# Nanobody variants against a bacterial TPR_2 repeat protein

The target is a bacterial tetratricopeptide TPR_2 repeat protein.

Target sequence: MKGYRGVFSKMGENLLERYVEDLLKELQEKPNDVDLMMKLGVAYVRLKKIEEARNIYKKLKELDPHKAKELLDMIYEL

Starting nanobody: QLQLVESGGGLVQPGGSLRLSCEASGSTIRPNLMAWYRQAPGKQRELVAWIAKTGKPNYADSVKGRFTISRDNAKNTVYLQMNSLRPEDTAIYYCAAITLGNYGLYVHWGKGTPVTVSS

The predicted pose of the binder on its target:
Amino acid sequence: MKGYRGVFSKMGENLLERYVEDLLKELQEKPNDVDLMMKLGVAYVRLKKIEEARNIYKKLKELDPHKAKELLDMIYEL
Amino acid sequence: QLQLVESGGGLVQPGGSLRLSCEASGSTIRPNLMAWYRQAPGKQRELVAWIAKTGKPNYADSVKGRFTISRDNAKNTVYLQMNSLRPEDTAIYYCAAITLGNYGLYVHWGKGTPVTVSS
């Protein structure tokens, strides 16, 4: 039984999309902030935007390999 | 585990004001984002206002200038000050929150507080 995490959150998808918009604005001001990158990557996984999550992983890997590994594991668990 | 409890709803005449509160409890996790939604009879639930932990308030166009969202991080509480209320603001108002946990992002919902704007 895979994908239940995404199904349960469907009612909150537009809130998650607004959260992504806010995180993107903050990241423009702090482009190397690993905590913001991780939040954005997790939000992309939650929205099933896997290519965007992988792009975050590539950047995060250069700055904080441990957080990058956590994100990659979430991508694969979908 | 995280519980959202709304309060402050009621019956008010057009042009009146109400202040809604939503307290997040039952967890030490401080929400990354808190929001107000509303659902009018026969309509879909819609996002009204939202505020990040350290971010600025944001509003749907239909409520800009009349509603004010604010947040008390120490109390894990969000407020919605609703002024110049109109009959079309009649709805059940729901609190929502986003938390970041070990297994991803979670969206939490309150049970709602009814607001009726009627003569």

All structures and outcomes here are computed from predicted models of the binding interface, not measured.

## CDR1 and CDR3

The first step combines L33Y in CDR1 with V107D in CDR3. The binder's Leu33 rests against target Leu15 and Tyr19, and its Val107 lies over target Gly12. The variant is a poorer predicted binder than the starting design. It has no reliably modelled pose, so its contacts are unknown. Extra bulk at 33 or a charge against the target helix at 107 could be responsible.

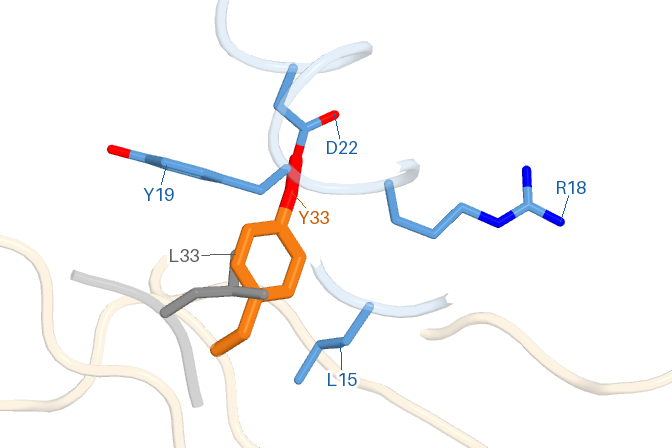
L33Y is shown with target Leu15, Arg18, Tyr19 and Asp22, with the old side chain in gray, the new one in orange and the target's residues in blue. Throughout, dashed lines are the polar contacts of just the one model drawn; the discussion ignores those that don't recur across predictions.

Y103P, also made on the starting design, replaces a CDR3 tyrosine that has no consistent contact with the target. Computed binding is about unchanged, and the edit is not kept. Pro103 grazes target Met74 and the binder's Leu100 comes against target Lys39, but these additions appear to count for little.

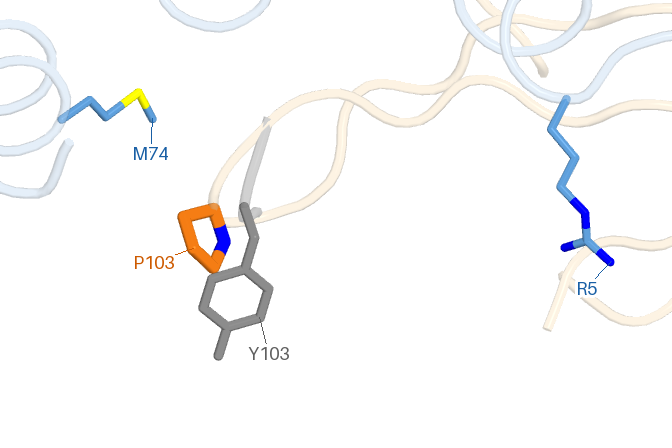
Y103P is shown with target Arg5 and Met74.

L33D puts a short, acidic side chain in place of the leucine that touches target Leu15 and Tyr19. It is predicted to destabilize the complex severely. The binder can no longer be placed with confidence. A carboxylate is costly to strip of water, and these two target residues offer no positive charge in return, which may explain the loss.

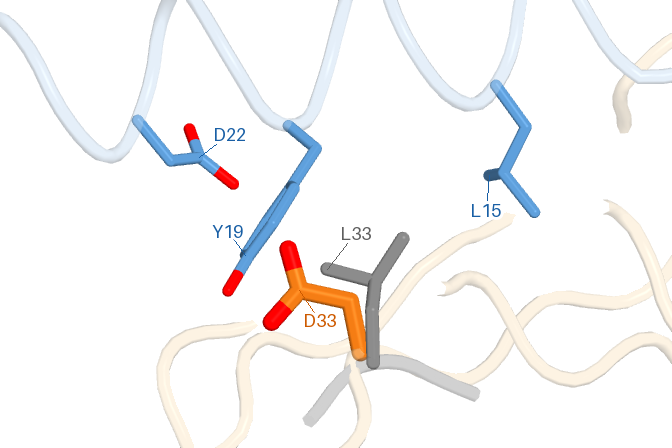
L33D is shown with target Leu15, Tyr19 and Asp22, with the variant overlaid on the earlier design's pose.

L33I keeps the size and hydrophobicity of the side chain facing target Leu15 and Tyr19, but moves its branch next to the backbone. This variant is expected to be a weaker binder than the start. Its pose is uncertain, so no contact explains the result, though hydrophobicity alone seems not to be enough here.

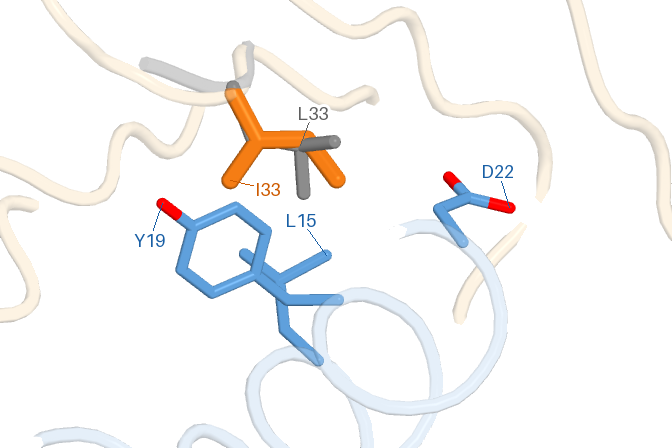
L33I is shown beside target Leu15, Tyr19 and Asp22.

The next step makes two CDR3 edits, I98K and L105Y. The binder's Ile98 sits against target Leu15, Leu16 and Tyr19. Its Leu105 contacts target Tyr19, Val42 and Ala43 and hydrogen-bonds through its backbone to target Arg46. Computed binding goes down, and no dependable pose emerges. Lysine may bring a charge into a hydrophobic patch, and tyrosine may be too large for the leucine's place, but the step does not separate them.

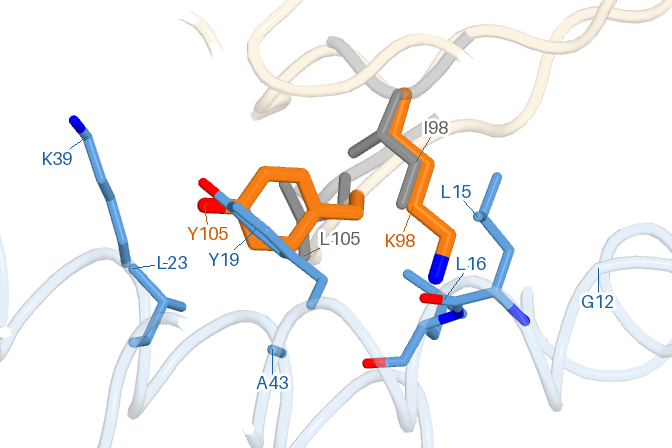
I98K and L105Y, overlaid on the earlier design's pose, are shown with target Gly12, Leu15, Leu16, Tyr19, Leu23, Lys39 and Ala43.

L33A trims the binder's leucine, which reaches target Leu15 and Tyr19, to a methyl group. The result is a much poorer predicted binder than the start, which remains the best design so far. The model finds no settled pose. Alanine may leave too much empty space beside the target helix.

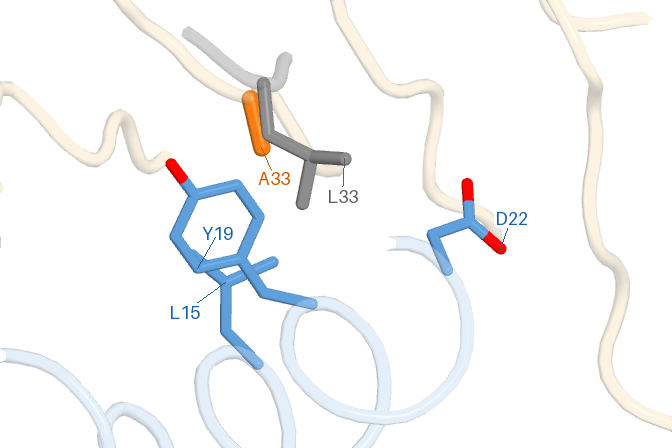
L33A is shown with target Leu15, Tyr19 and Asp22.

N32E changes the neighboring CDR1 residue, an asparagine that lies against target Tyr19 and hydrogen-bonds to it. Computed binding goes up sharply, and this variant becomes the best design so far. Glu32 keeps both interactions with Tyr19 and also reaches target Lys39, resting against it and forming a salt bridge. The longer, negatively charged side chain probably helps by engaging both target residues at once. Elsewhere, the binder's Leu100 now touches Lys39, and its Lys56 comes near the like charge of target Lys25.

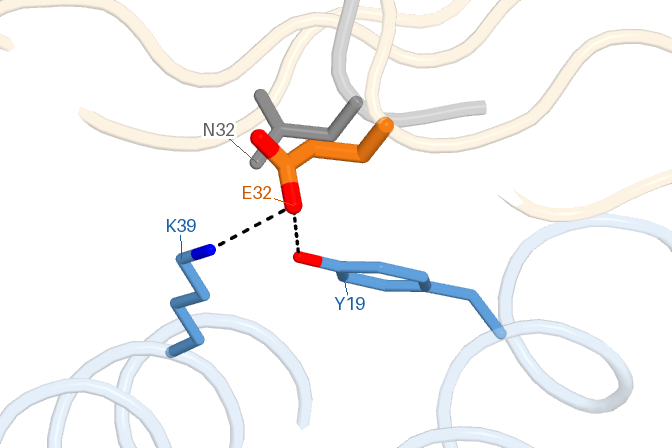
N32E is shown with target Tyr19 and Lys39.

E32F exchanges that glutamate, with its hydrogen bond to target Tyr19 and salt bridge to target Lys39, for an aromatic ring. The variant is expected to be a far weaker binder, so Glu32 stays. No trustworthy pose is obtained. Phenylalanine's side chain can make neither polar interaction, which suggests that this position needs more than bulk.

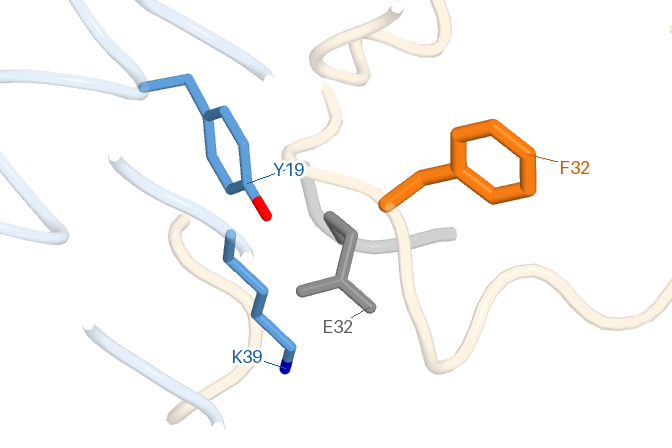
E32F is shown with target Tyr19 and Lys39, with the variant overlaid on the earlier design's pose.

I98Q places an amide in CDR3, where isoleucine meets target Leu15, Leu16 and Tyr19. The edit is predicted to destabilize the complex greatly and is dropped. The new contacts cannot be read from the uncertain model. A polar group likely suits this hydrophobic patch badly, which would also fit the earlier step containing I98K.

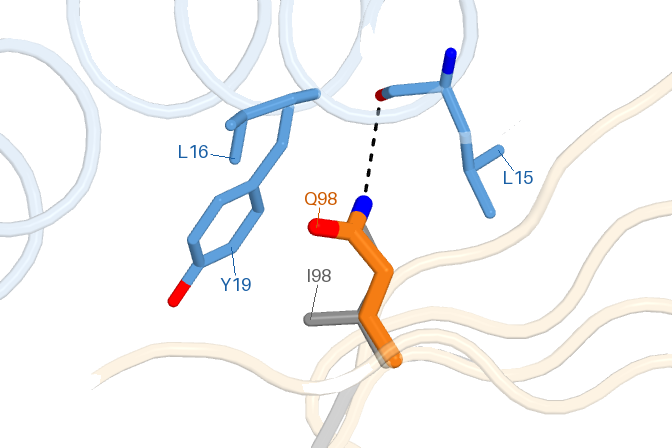
I98Q is shown with target Leu15, Leu16 and Tyr19.

## CDR2, CDR1 and the base of CDR3

K56N removes the positive charge of a CDR2 lysine that lies near target Lys25. Computed binding stays about level, and Lys56 is retained. Asn56 makes no lasting contact with the target. Any repulsion between the lysines is probably mild, as such flexible side chains can turn away into water.

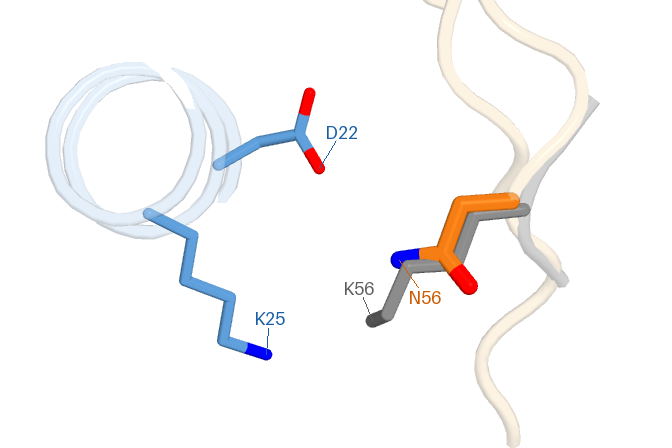
K56N is shown with target Asp22 and Lys25.

The next step pairs L33I with W50E. The binder's Leu33 touches target Leu15 and Tyr19, while Trp50 in CDR2 lies against target Arg18. The pair gives a much poorer predicted binder than the best design so far. Ile33 holds on to Tyr19 but not Leu15, and the binder's framework Tyr37 loses its hydrogen bond to target Asn14. Glu50 forms a salt bridge with Arg18, yet also sits near the negative charge of target Asp22. That bridge may not repay the repulsion and the loss of the broad tryptophan ring. However, L33I alone lowers computed binding in the starting design, so the share due to W50E is unknown.

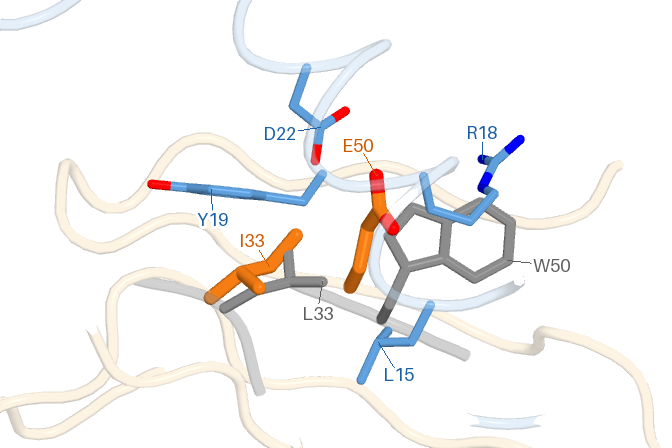
L33I and W50E are shown with target Leu15, Arg18, Tyr19 and Asp22.

T28S takes a methyl group off a CDR1 threonine that has no regular contact with the target. The variant is expected to bind about as well as before and is not carried forward. Ser28 does not engage the target either, so the interface presumably feels little of the change.

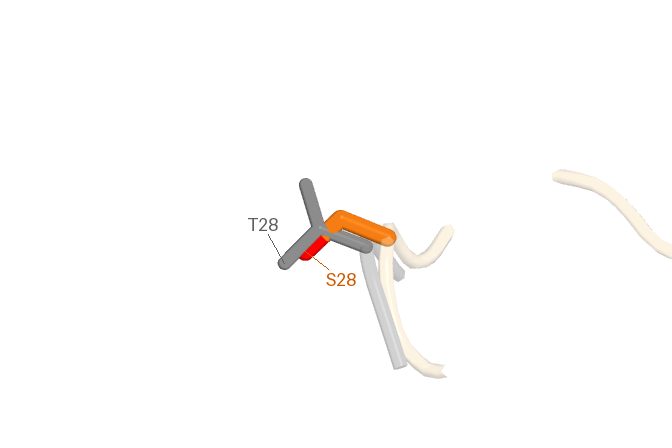
T28S is shown with no target residue near enough to be drawn.

A96I enlarges an alanine at the base of CDR3 that only brushes target Leu15. Computed binding goes down, and Ala96 stays. Ile96 does press against Leu15, as the binder's Leu47 now does too, but its Ile98 loses contact with target Tyr19. The added bulk may shift the target helix, improving the local packing at the expense of a more useful contact.

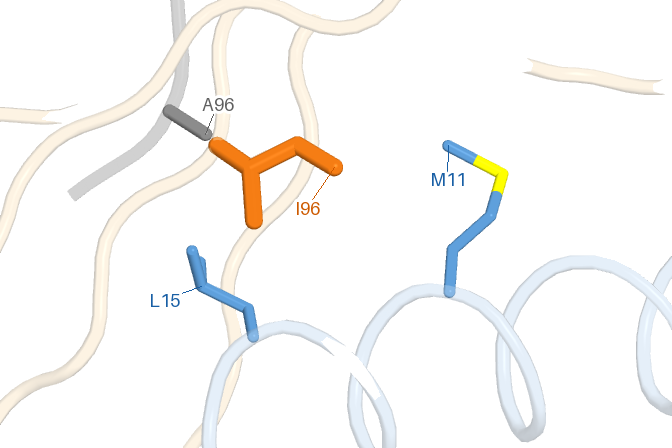
A96I is shown with target Met11 and Leu15.

L33T puts a small, branched residue with a hydroxyl group where the binder's leucine rests on target Leu15 and Tyr19. The edit is predicted to stabilize the complex, and it joins N32E in the best design so far. Thr33 only skims those two residues, so the contacts do not explain the gain. Threonine may offer a balance of size and polarity that alanine, aspartate, isoleucine and tyrosine lack. The comparison is imperfect, since of those four only isoleucine is also tried alongside Glu32, and then together with W50E.

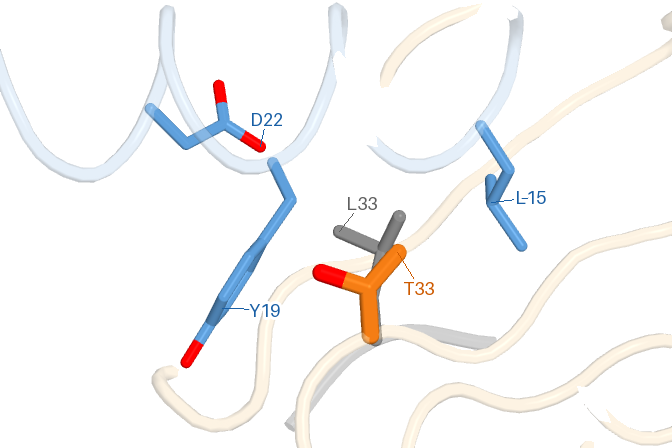
L33T is shown with target Leu15, Tyr19 and Asp22.

## The middle of CDR3 and the edge of CDR2

Y103F removes the hydroxyl from the binder's Tyr103, whose backbone hydrogen-bonds to target Arg46 in the best design so far. The predicted stability of the complex is about the same, and the edit is set aside. Phe103 has no persistent target contact, which suggests that neither the hydroxyl nor that backbone bond contributes much.

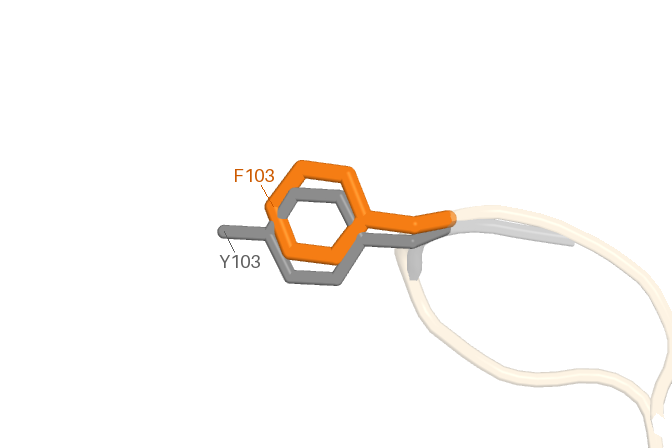
Y103F is shown with no target residue within drawing range.

K56Y replaces the CDR2 lysine near target Lys25 with an uncharged aromatic residue. The variant is a comparable predicted binder and is not kept. Tyr56 makes only glancing contact with Lys25. The binder's Ala52 and Thr54 come against target Asp22 and Glu26, respectively, while its Arg45 leaves target Met11. These shifts may offset one another, and as with K56N, removing the charge seems to matter little.

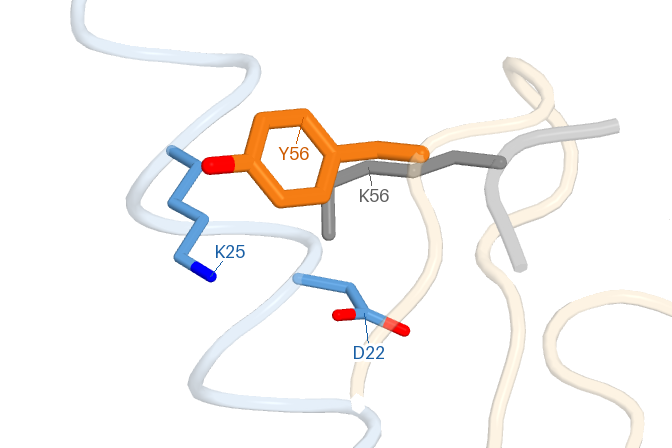
K56Y is shown with target Asp22 and Lys25.

L100I changes the branching of a CDR3 leucine that lies against target Lys39. Computed binding hardly moves, so Leu100 remains. Ile100 touches target Tyr19 as well as Lys39, but the binder's Tyr37 loses its packing against target Leu15, and its Leu105 parts from target Val42. Contact appears to be redistributed with no net benefit.

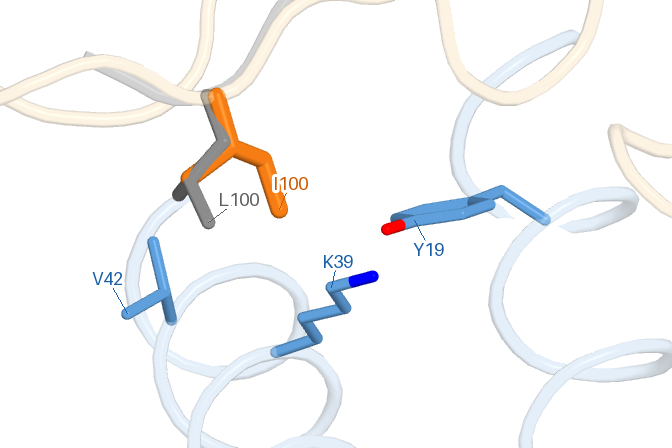
L100I is shown with target Tyr19, Lys39 and Val42.

Y103L and G104Q alter adjacent CDR3 residues in one step. The binder's Tyr103 makes the backbone hydrogen bond to target Arg46, and its Gly104 lightly touches target Val42, Arg46 and Met74. The variant is expected to be a stronger binder, and both edits are kept. Leu103 settles against target Met38 and Met74, Gln104 just reaches target Tyr4, and the binder's Val107 loses a contact with target Leu16. Fitting a leucine against flexible, nonpolar methionines is a plausible source of the gain, but replacing glycine may also reshape or stiffen the loop. Neither edit is tested alone, so the credit belongs to the pair.

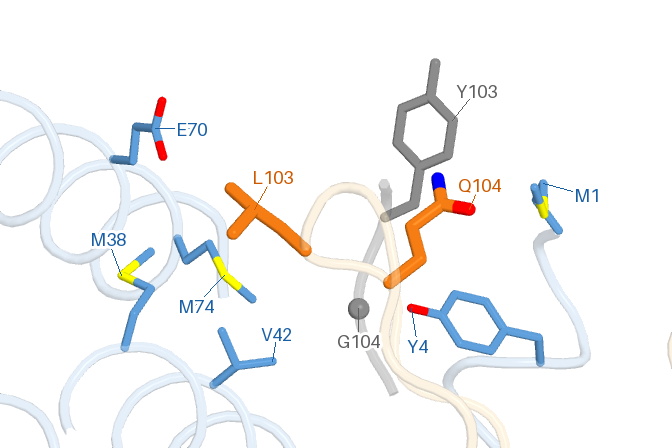
Y103L and G104Q are shown with target Met1, Tyr4, Met38, Val42, Glu70 and Met74, with the old binder overlaid on the new pose.

## The whole interface

The best design overall carries N32E, L33T, Y103L and G104Q. It is a far better predicted binder than the start, and its interface is modelled with confidence.

Final nanobody: QLQLVESGGGLVQPGGSLRLSCEASGSTIRPETMAWYRQAPGKQRELVAWIAKTGKPNYADSVKGRFTISRDNAKNTVYLQMNSLRPEDTAIYYCAAITLGNLQLYVHWGKGTPVTVSS

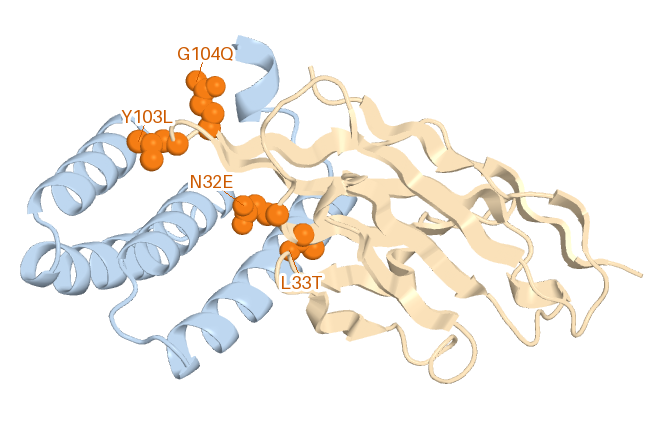
The whole final complex is shown with the target in pale blue, the binder in pale orange and the side chains that differ from the start as orange spheres.

The predictions favor a binder that covers the target's helical face around Met11, Leu15, Leu16 and Tyr19 with mostly nonpolar side chains. The binder's Ile98 is central, and Leu105 extends the cover to target Phe8, Val42 and Ala43 while its backbone bonds to target Arg46. The binder's Val107 lies over target Phe8 and Gly12. Its Ala35, Tyr37, Arg45 and Trp109 gather around target Met11 and Leu15, though no edit tests them. Further along CDR3, Leu103 with Gln104 is favored, with the leucine against target Met38 and Met74.

Among the polar contacts, the clearest predicted preference is for glutamate at binder position 32, where it can bond to both target Tyr19 and Lys39. Position 33 is selective, with threonine favored over leucine in the presence of Glu32. The binder's Trp50 lies against target Arg18 and hydrogen-bonds to target Asp22 in the final model.

The predictions argue against phenylalanine at binder position 32, aspartate, alanine or isoleucine at 33, isoleucine at 96 and glutamine at 98. They also disfavor the pairs L33Y with V107D, I98K with L105Y, and L33I with W50E, each of which puts a charge in place of a hydrophobic contact. The single edits tried at binder positions 28, 56, 100 and 103 leave computed binding about the same, so these positions appear to allow more freedom.